Researcher: The target is a nuclear transport factor 2 family protein from Streptomyces, possibly just one domain of it: MTLDFSSVIDLPPMTVPLDEYVQVLGQAFAPFSATHHTITGHVIEIDGDRATLHAHVRAEHWVPTERAGGGPDRWLVIGFYDNEAIRTPQGWRLSSVKLTATHQENAHLPGPAPVT

The starting binder is a nanobody, numbered sequentially along its chain: EVQLVESGGGLVEAGGSLRLSCVASGLVFNYFSMAWFRQVPGQEREFVSHIRAYDGAAYYADSVKGRFTISRDNAKNAMYLQMNELKPDDTAVYYCAAVFGGKYGIDRPVSYGFWGQGTQVTVSS

Predicted starting complex, target first:
């Protein structure tokens, strides 16, 4: 599975095993006190056993108030996904995920609060 | 469960050296950028150094540049801080921190999600 979050994350596009991807995402999002991701405007194109998906995203992430220290506490990402999927004997599977951010607010806020 | 554990702190004379270690458990370490911060009682945490996950690029606060060297060993899930030419002003509790991403604000504590408990470094004059 290929991941491209390089528009918001200081990591290049990379290919990772699915179980590792799930673990890394869990760790990346565990630090936020709340998240809300809205995905809309889906356009799906199917060509045989391959499909593409385009959608718009508004992703909001909050850090705990004490961690913000009176500053901004919400990381906002606005953009779109361009994903690919393949058909397998068990059904459709995502093969590629790409996020393109067109606007961000408080982009310095990725990550969890310490317990202090 | 993610844990970061610092070690290698202690008492050293001015001009001396120490090597701090941070060992991560439960973290998919090679995807996380790592940093050192330090804190004197009654003050906010101060940025010391950052090492990027992707390419190992290192960044330093001006006050330690040329004296401190950050490194990482992904096979051991570990990050290190070699501290040379230590000064009394380097006396603090040193904290290991980790973040997924970290494009902006690498010098801000709010940008880091995982933290260790700290190790004391004391530099005598």
């Amino acid at each position: 599975m290929t991941l491209d979050f390089s528009s918001v994350i200081d990591l290049p596009p990379m290919t990772v095993p699915l179980d590792e991807y799930v673990q890394v995402l869990g760790q990346a999002f565990a630090p936020f006190s709340a998240t809300h991701h809205t995905i809309t405007g889906h356009v799906i194109e199917i060509d045989g056993d391959r499909a593409t998906l385009h959608a718009h995203v508004r992703a909001e992430h909050w850090v705990p108030t004490e961690r913000a220290g009176g500053g901004p506490d919400r990381w906002l990402v606005i953009g779109f996904y361009d994903n690919e999927a393949i058909r397998t004997p068990q059904g459709w599977r995502l093969s590629s995920v790409k996020l393109t951010a067109t606007h961000q607010e408080n982009a310095h806020l990725p990550g969890p609060a310490p317990v202090t | 469960e993610v844990q970061l554990v610092e070690s290698g702190g202690g008492l050293v004379e001015a001009g001396g050296s120490l090597r701090l270690s941070c060992v991560a458990s439960g973290l998919v370490f090679n995807y996380f950028s790592m940093a050192w911060f330090r804190q004197v009682p009654g003050q906010e945490r101060e940025f010391v150094s950052h090492i990027r996950a992707y390419d190992g690029a290192a960044y330093y606060a001006d006050s330690v540049k040329g004296r401190f060297t950050i490194s990482r060993d992904n096979a051991k899930n570990a990050m290190y801080l070699q501290m040379n030419e230590l000064k009394p002003d380097d006396t603090a509790v040193y904290y290991c921190a980790a973040v997924f991403g970290g494009k902006y604000g690498i010098d801000r504590p709010v940008s880091y999600g995982f933290w260790g408990q700290g190790t004391q470094v004391t530099v005598s004059s």

Modeller: All the structures and outcomes here are computed predictions, and none has been checked by experiment.

Researcher: The first trial is G102V+S111Q, both in the binder's CDR3. Gly102 only grazes the target's Asp10 and Pro110, while Ser111 hydrogen-bonds to the backbone of the target's His108. What happens?

Modeller: Predicted binding is stronger, and this becomes the working design. Val102 forms a backbone-to-backbone hydrogen bond with the target's Asp10. Gln111 gives up the serine's bond and makes only light contacts, while the binder's Val28 and Tyr31 lose the target's Glu20. Valine may steady the loop in a shape suited to backbone pairing, but this trial cannot separate the two substitutions.

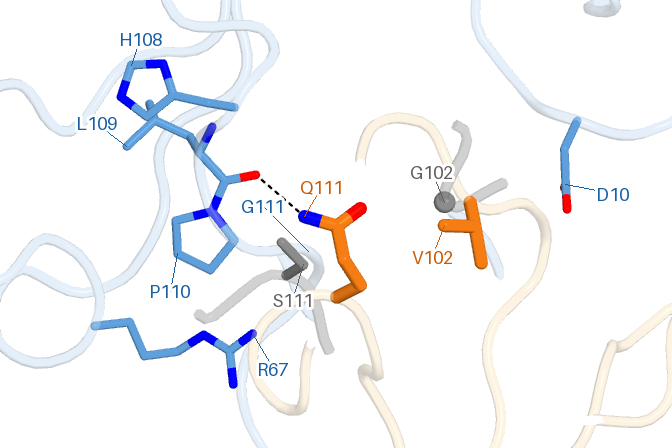
G102V+S111Q near the target's Asp10, Arg67 and His108 to Gly111, with old side chains gray, new ones orange and target residues blue. Here and below, any dashes link polar atoms that lie close in one sampled model; the text goes by what most predictions agree on, which may be fewer bonds.

Researcher: What about F114T? Phe114, at the end of CDR3, rests against Gln27 in a target helix.

Modeller: There is no real change in predicted binding, so phenylalanine stays. Thr114 loses Gln27 and just brushes the target's Pro31. The ring's contact apparently contributes little, perhaps because other binder residues also meet Gln27.

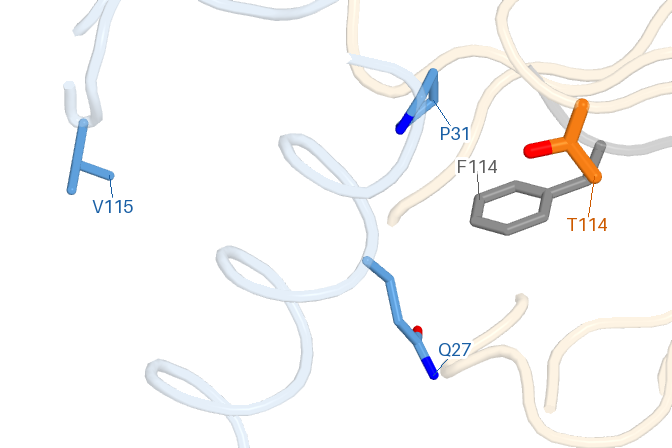
F114T with the target's Gln27, Pro31 and Val115.

Researcher: Next is V110S in CDR3. Val110 lies against the target's Pro110, and its backbone hydrogen-bonds to the target's Arg67 and Gly111.

Modeller: This gives stronger predicted binding, and Ser110 joins the working design. It hydrogen-bonds to the backbone of the target's His108 and sits against Gly111. This target loop offers exposed backbone, which a compact residue may approach more easily than branched valine can.

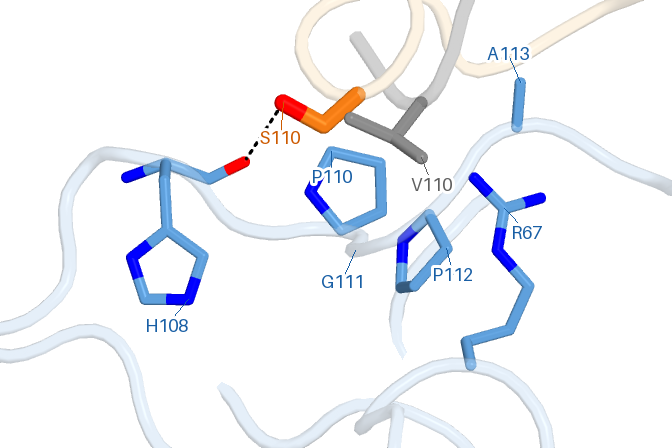
V110S with the target's Arg67, His108 and Pro110 to Ala113.

Researcher: In CDR2, Tyr54 leans on the target's Pro12. How does Y54R fare?

Modeller: Predicted binding is much weaker, so Tyr54 is kept. Arg54 contacts the target's Asp10, Leu11 and Pro12, and both it and the binder's Arg52 form salt bridges with Asp10. However, the binder's Val102 loses its backbone pairing with that aspartate. Exposed salt bridges compete with water, and these probably cannot repay the loss of that pairing and of the ring against proline.

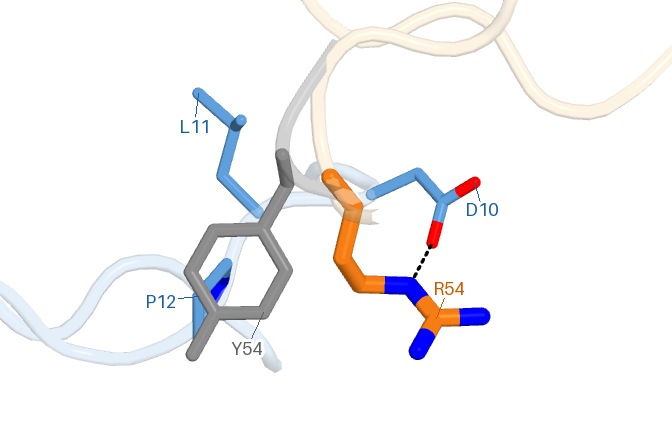
Y54R with the target's Asp10, Leu11 and Pro12, the old binder overlaid on the new pose.

Researcher: And G101D? Gly101 in CDR3 makes only faint contact with the target's loop at Ile9, Asp10 and Leu11.

Modeller: It makes predicted binding far weaker and is dropped. Asp101 touches Ile9, but the neighboring Val102 no longer pairs with the target's Asp10 backbone. The binder's Phe32 and Arg52 also lose the target's Ala28 and Leu11, respectively. Glycine may be what lets the two loops lie so close, and a negative charge beside Ile9 and Asp10 could add to the cost.

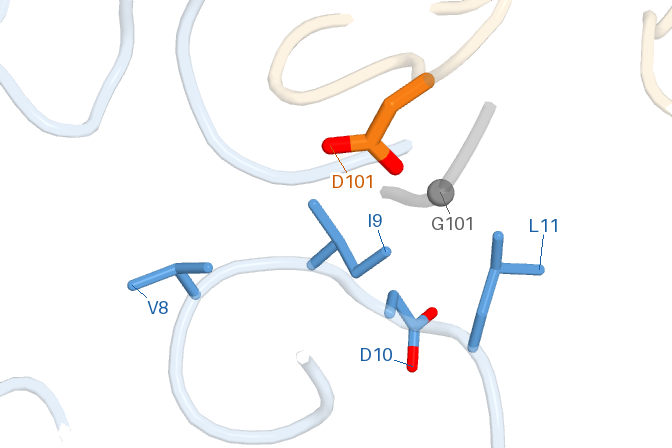
G101D with the target's Val8 to Leu11.

Researcher: What does Q111Y do? In the working design, the binder's Gln111 now hydrogen-bonds to the backbone of the target's Ala107.

Modeller: Predicted binding weakens, and Gln111 remains. Tyr111 loses the bond and scarcely reaches the target's Gly111. The binder's Lys103 also lets go of the target's Trp75 and Leu109. A flexible amide probably suits this exposed backbone better than a rigid ring.

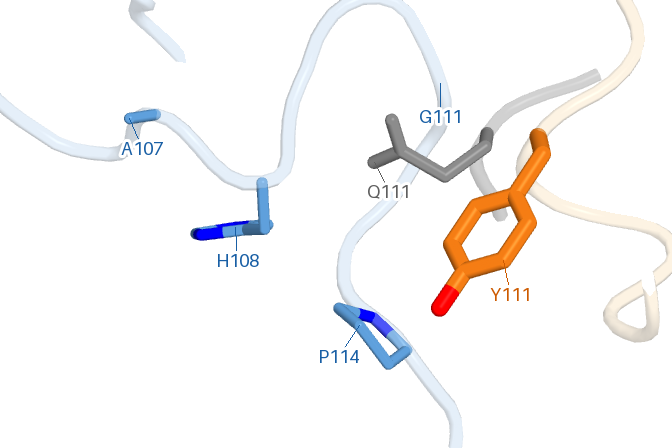
Q111Y with the target's Ala107, His108, Gly111 and Pro114.

Researcher: Consider G101R, which puts a long, positive side chain where the binder's glycine skims the target's Ile9 to Leu11.

Modeller: The result is much weaker predicted binding, so glycine stays. Arg101 hydrogen-bonds to the backbone of the target's Val8, Ala107 and Leu109, and lies against Ile9 and Trp75. But the binder shifts, and its Val102 loses the pairing with Asp10. Since both charges disrupt that pairing, lack of room seems a likelier cause than the sign of the charge.

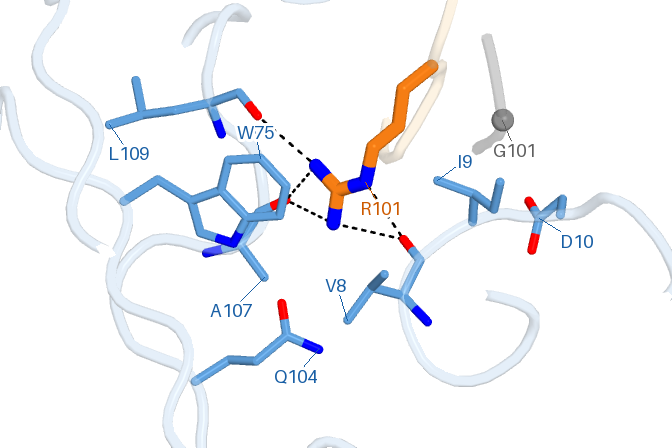
G101R with the target's Val8 to Asp10, Trp75, Gln104, Ala107 and Leu109.

Researcher: Then comes Y104K in CDR3. Tyr104 has only glancing contact with the target's Ala107 and His108.

Modeller: Predicted binding is stronger, and Lys104 is carried forward. It settles against Ala107, and the binder's Lys103 gains contact with the target's Val8. No salt bridge appears, so the benefit may come from a slender, flexible chain fitting where the ring did little.

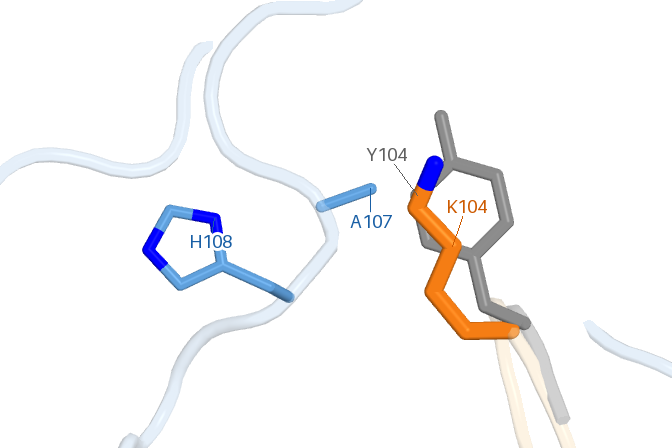
Y104K with the target's Ala107 and His108.

Researcher: How about V102M? The binder's Val102 pairs with the backbone of the target's Asp10 and also nestles against that residue.

Modeller: With methionine, predicted binding is far weaker, so valine is retained. Met102 keeps the backbone pairing but loses the close packing. Farther along CDR3, Lys104, Ser110 and Gln111 lose contacts with the target's Ala107 and His108. Valine branches close to the backbone, which restricts its shape, and it may thereby organize the loop in a way methionine cannot.

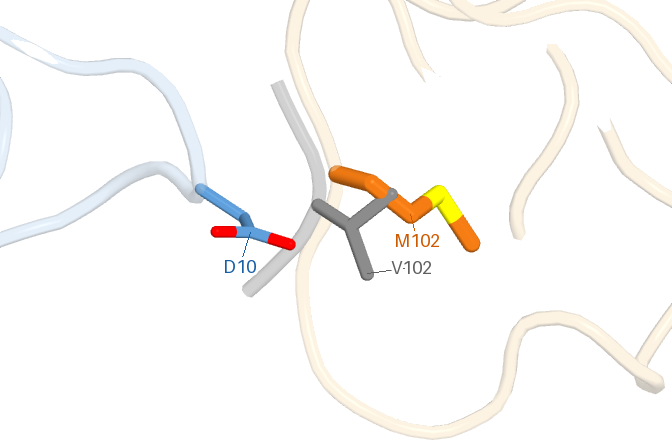
V102M with the target's Asp10.

Researcher: In CDR2, Ala53 is just within reach of the target's Leu11. What follows from A53L?

Modeller: Predicted binding becomes much weaker, and the working design is unchanged. Leu53 finds no lasting contact with the target. The binder's Tyr54 takes over from Arg52 against Leu11, and its Gln111 loses the bond to the target's Ala107. The added bulk may unsettle the binding loops, though the contacts do not clearly explain so large a drop.

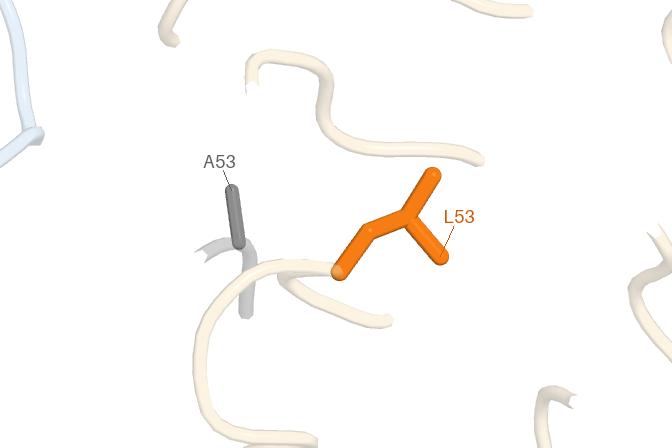
A53L, with no target residue close enough to be drawn.

Researcher: What of K103M? Lys103 in CDR3 runs along the target's Val8, Trp75 and Ala107, and hydrogen-bonds to the backbone of Leu109.

Modeller: Here predicted binding is weaker, so lysine stays. Met103 holds on to Trp75 alone, and the binder's Lys104 and Ser110 lose contacts along the target's loop from Ala107 to Gly111. Methionine resembles lysine's nonpolar stem but lacks the amino group that donates a hydrogen bond. The site appears to use both parts.

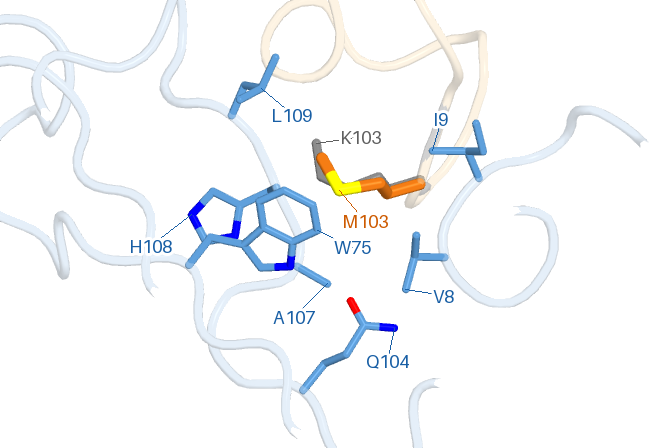
K103M with the target's Val8, Ile9, Trp75, Gln104 and Ala107 to Leu109.

Researcher: Now S110P. The binder's Ser110 hydrogen-bonds to the target's His108 backbone, and both touches Gly111 and pairs with its backbone.

Modeller: Predicted binding is about the same, and serine is kept. Pro110 loses the His108 bond but preserves the Gly111 contacts, while the binder's Phe100 gains the target's Phe5. The hydroxyl therefore seems dispensable. A compact fit against Gly111 may matter more, or proline's rigidity may offset the lost bond.

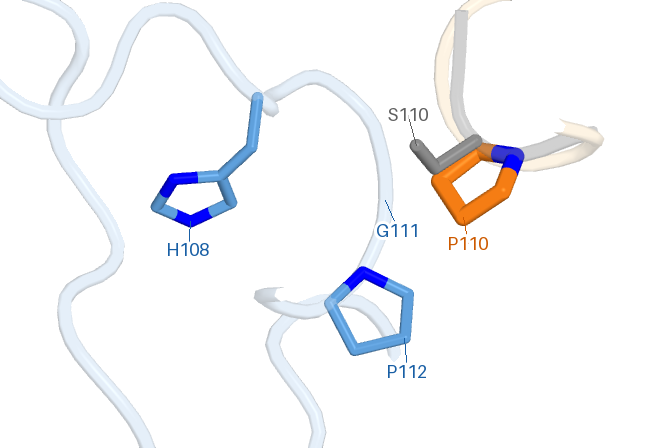
S110P with the target's His108, Gly111 and Pro112.

Researcher: What happens with K103I+S110T? The binder's Lys103 contacts the target's Val8, Trp75, Ala107 and Leu109, and its Ser110 contacts His108 and Gly111.

Modeller: Predicted binding is far weaker, and neither is adopted. The variant has no reliable placement on the target, so its contacts cannot be read. Isoleucine lacks lysine's reach and amino group, and threonine restores a valine-like branch at 110. Either or both could be responsible.

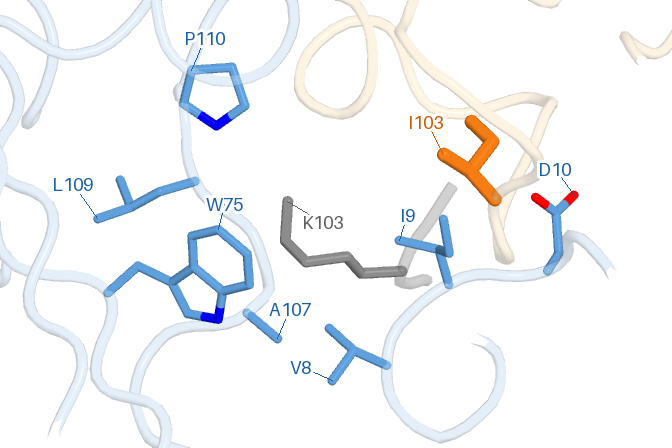
K103I with the target's Val8 to Asp10, Trp75, Ala107, Leu109 and Pro110, the variant overlaid on the earlier pose.

Researcher: And A53Y, in place of the CDR2 alanine that grazes the target's Leu11?

Modeller: That leaves predicted binding much weaker, so Ala53 remains. Tyr53 does reach the target's Leu11 and Met14. However, the binder's Arg52 loses Leu11, and its Val102 loses some hydrogen bonding to Asp10. Leucine and tyrosine both displace Arg52's contact, which suggests that a small residue here lets its neighbors sit properly.

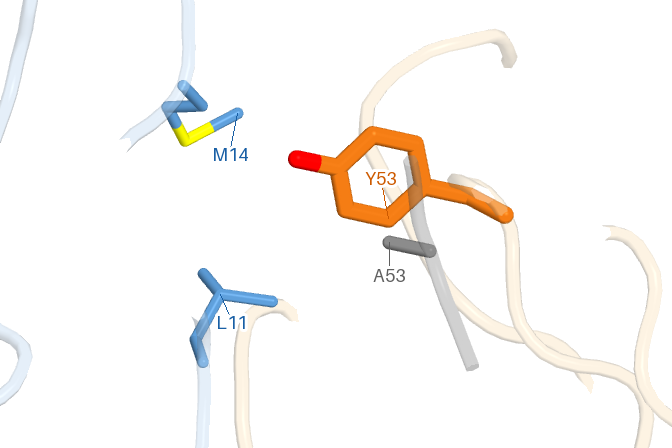
A53Y with the target's Leu11 and Met14.

Researcher: Take G101A+P109F, both in CDR3. Gly101 lightly touches the target's Ile9 to Leu11, and Pro109 lightly touches its Gly111.

Modeller: Together they give far weaker predicted binding and are set aside. Ala101 meets Ile9 and Leu11, while Phe109 has no stable target contact. The binder's Leu27, Phe32 and Arg52 lose the target's Gln27, Ala28 and Leu11, respectively. Even a methyl group may crowd position 101, but removing proline could also loosen CDR3, so the cause is unresolved.

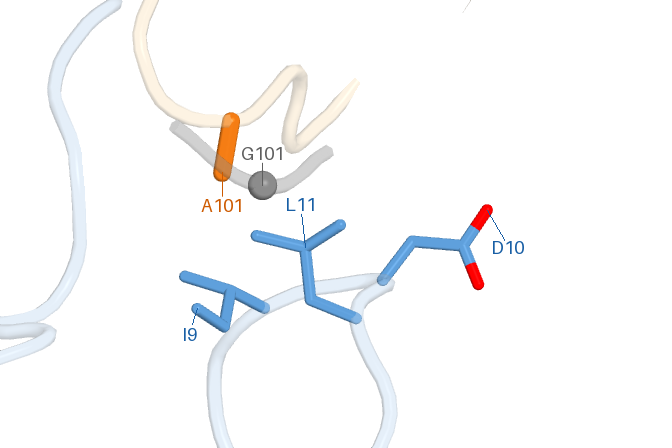
G101A with the target's Ile9, Asp10 and Leu11.

Researcher: V102G restores the binder's original glycine where valine sits against the target's Asp10 and bonds to its backbone. What is the effect?

Modeller: Predicted binding is much weaker, and Val102 stays. Gly102 keeps the backbone pairing but loses the packing, and the binder's Leu27 and Phe32 lose contacts with the target helix. A new salt bridge from the binder's Arg52 to Asp10 does not compensate. This isolates valine's value in the working design. Glycine and methionine both retain the pairing, so valine's shape probably supplies something more.

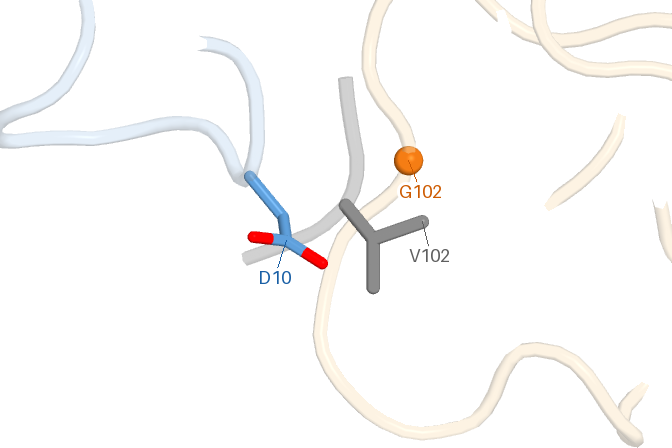
V102G with the target's Asp10.

Researcher: What about G101R with Lys104 now in the binder? Gly101 still only skims the target's Ile9, Asp10 and Leu11.

Modeller: Again predicted binding is far weaker, and glycine is kept. Arg101 lies against the target's Val8, Ile9 and Trp75, and hydrogen-bonds to the backbone of Ala107 and Leu109. As before, the binder moves and its Val102 loses the Asp10 pairing. Arginine seems to gain its contacts at the expense of the surrounding fit.

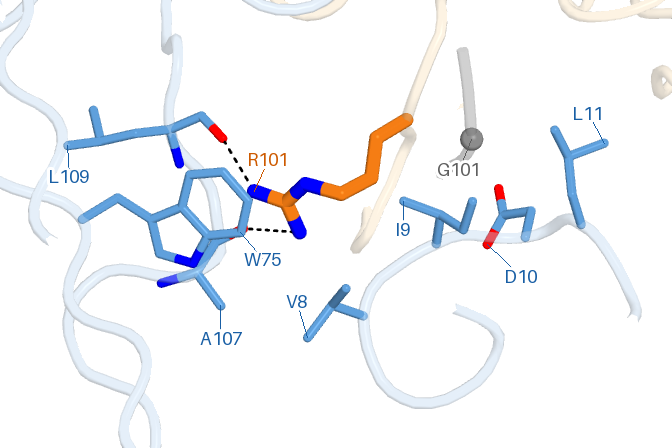
G101R with the target's Val8 to Leu11, Trp75, Ala107 and Leu109.

Researcher: And G101V+S110K? The binder's Gly101 lies near the target's Ile9 to Leu11, and its Ser110 hydrogen-bonds to His108 and Gly111.

Modeller: The pair makes predicted binding much weaker and is not kept. Val101 touches Ile9, while Lys110 trades serine's partners for the target's Arg67. The binder shifts, and its Val102 loses the backbone pairing with Asp10. That echoes aspartate and arginine at 101, although lysine's share cannot be separated out.

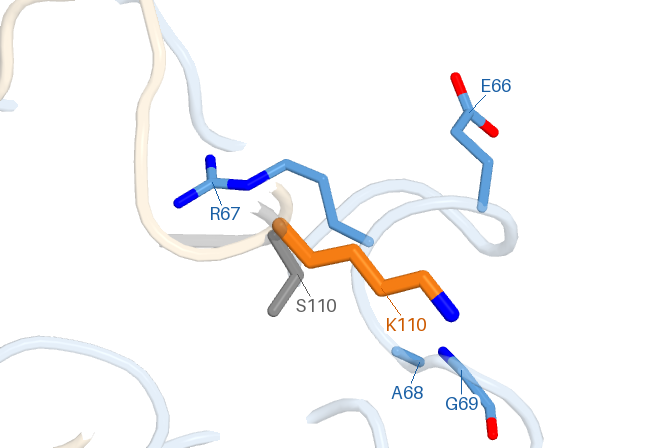
S110K with the target's Glu66 to Gly69, the old binder overlaid on the new pose.

Researcher: Which design comes out best overall?

Modeller: The one carrying G102V+Y104K+V110S+S111Q, all in CDR3. Its predicted binding is much stronger than the starting design's, though confidence in the modelled interface is only moderate.

Its sequence is: EVQLVESGGGLVEAGGSLRLSCVASGLVFNYFSMAWFRQVPGQEREFVSHIRAYDGAAYYADSVKGRFTISRDNAKNAMYLQMNELKPDDTAVYYCAAVFGVKKGIDRPSQYGFWGQGTQVTVSS

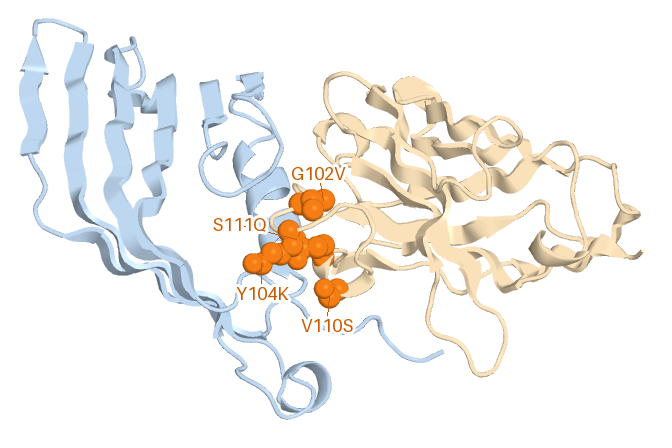
The whole final complex, with the target pale blue, the binder pale orange and side chains that differ from the start as orange spheres.

Researcher: So what does this target want from a binder?

Modeller: The predictions favor a CDR3 that fits closely against the backbone of two target loops. Along the target's Ile9 to Leu11, they favor glycine at binder position 101 and valine at 102, paired with Asp10. Along the target's Ala107 to Gly111, they favor lysine at 103 for its stem and hydrogen-bonding tip, lysine over tyrosine at 104, compact serine or proline at 110, and glutamine over tyrosine at 111.

In CDR2, they favor small Ala53 and the ring of Tyr54 against the target's Pro12. The binder's Val28, Tyr31, Phe32 and Phe100 cover the target helix around Val24 to Ala28, though no trial varies them, and position 114 tolerates threonine.

The predictions argue against bulk at 53, side chains at 101, nonpolar replacements at 103, and salt bridges to Asp10 that come at the cost of the close fit there. Extra contacts at one position tend not to help when they pull its neighbors away from the target.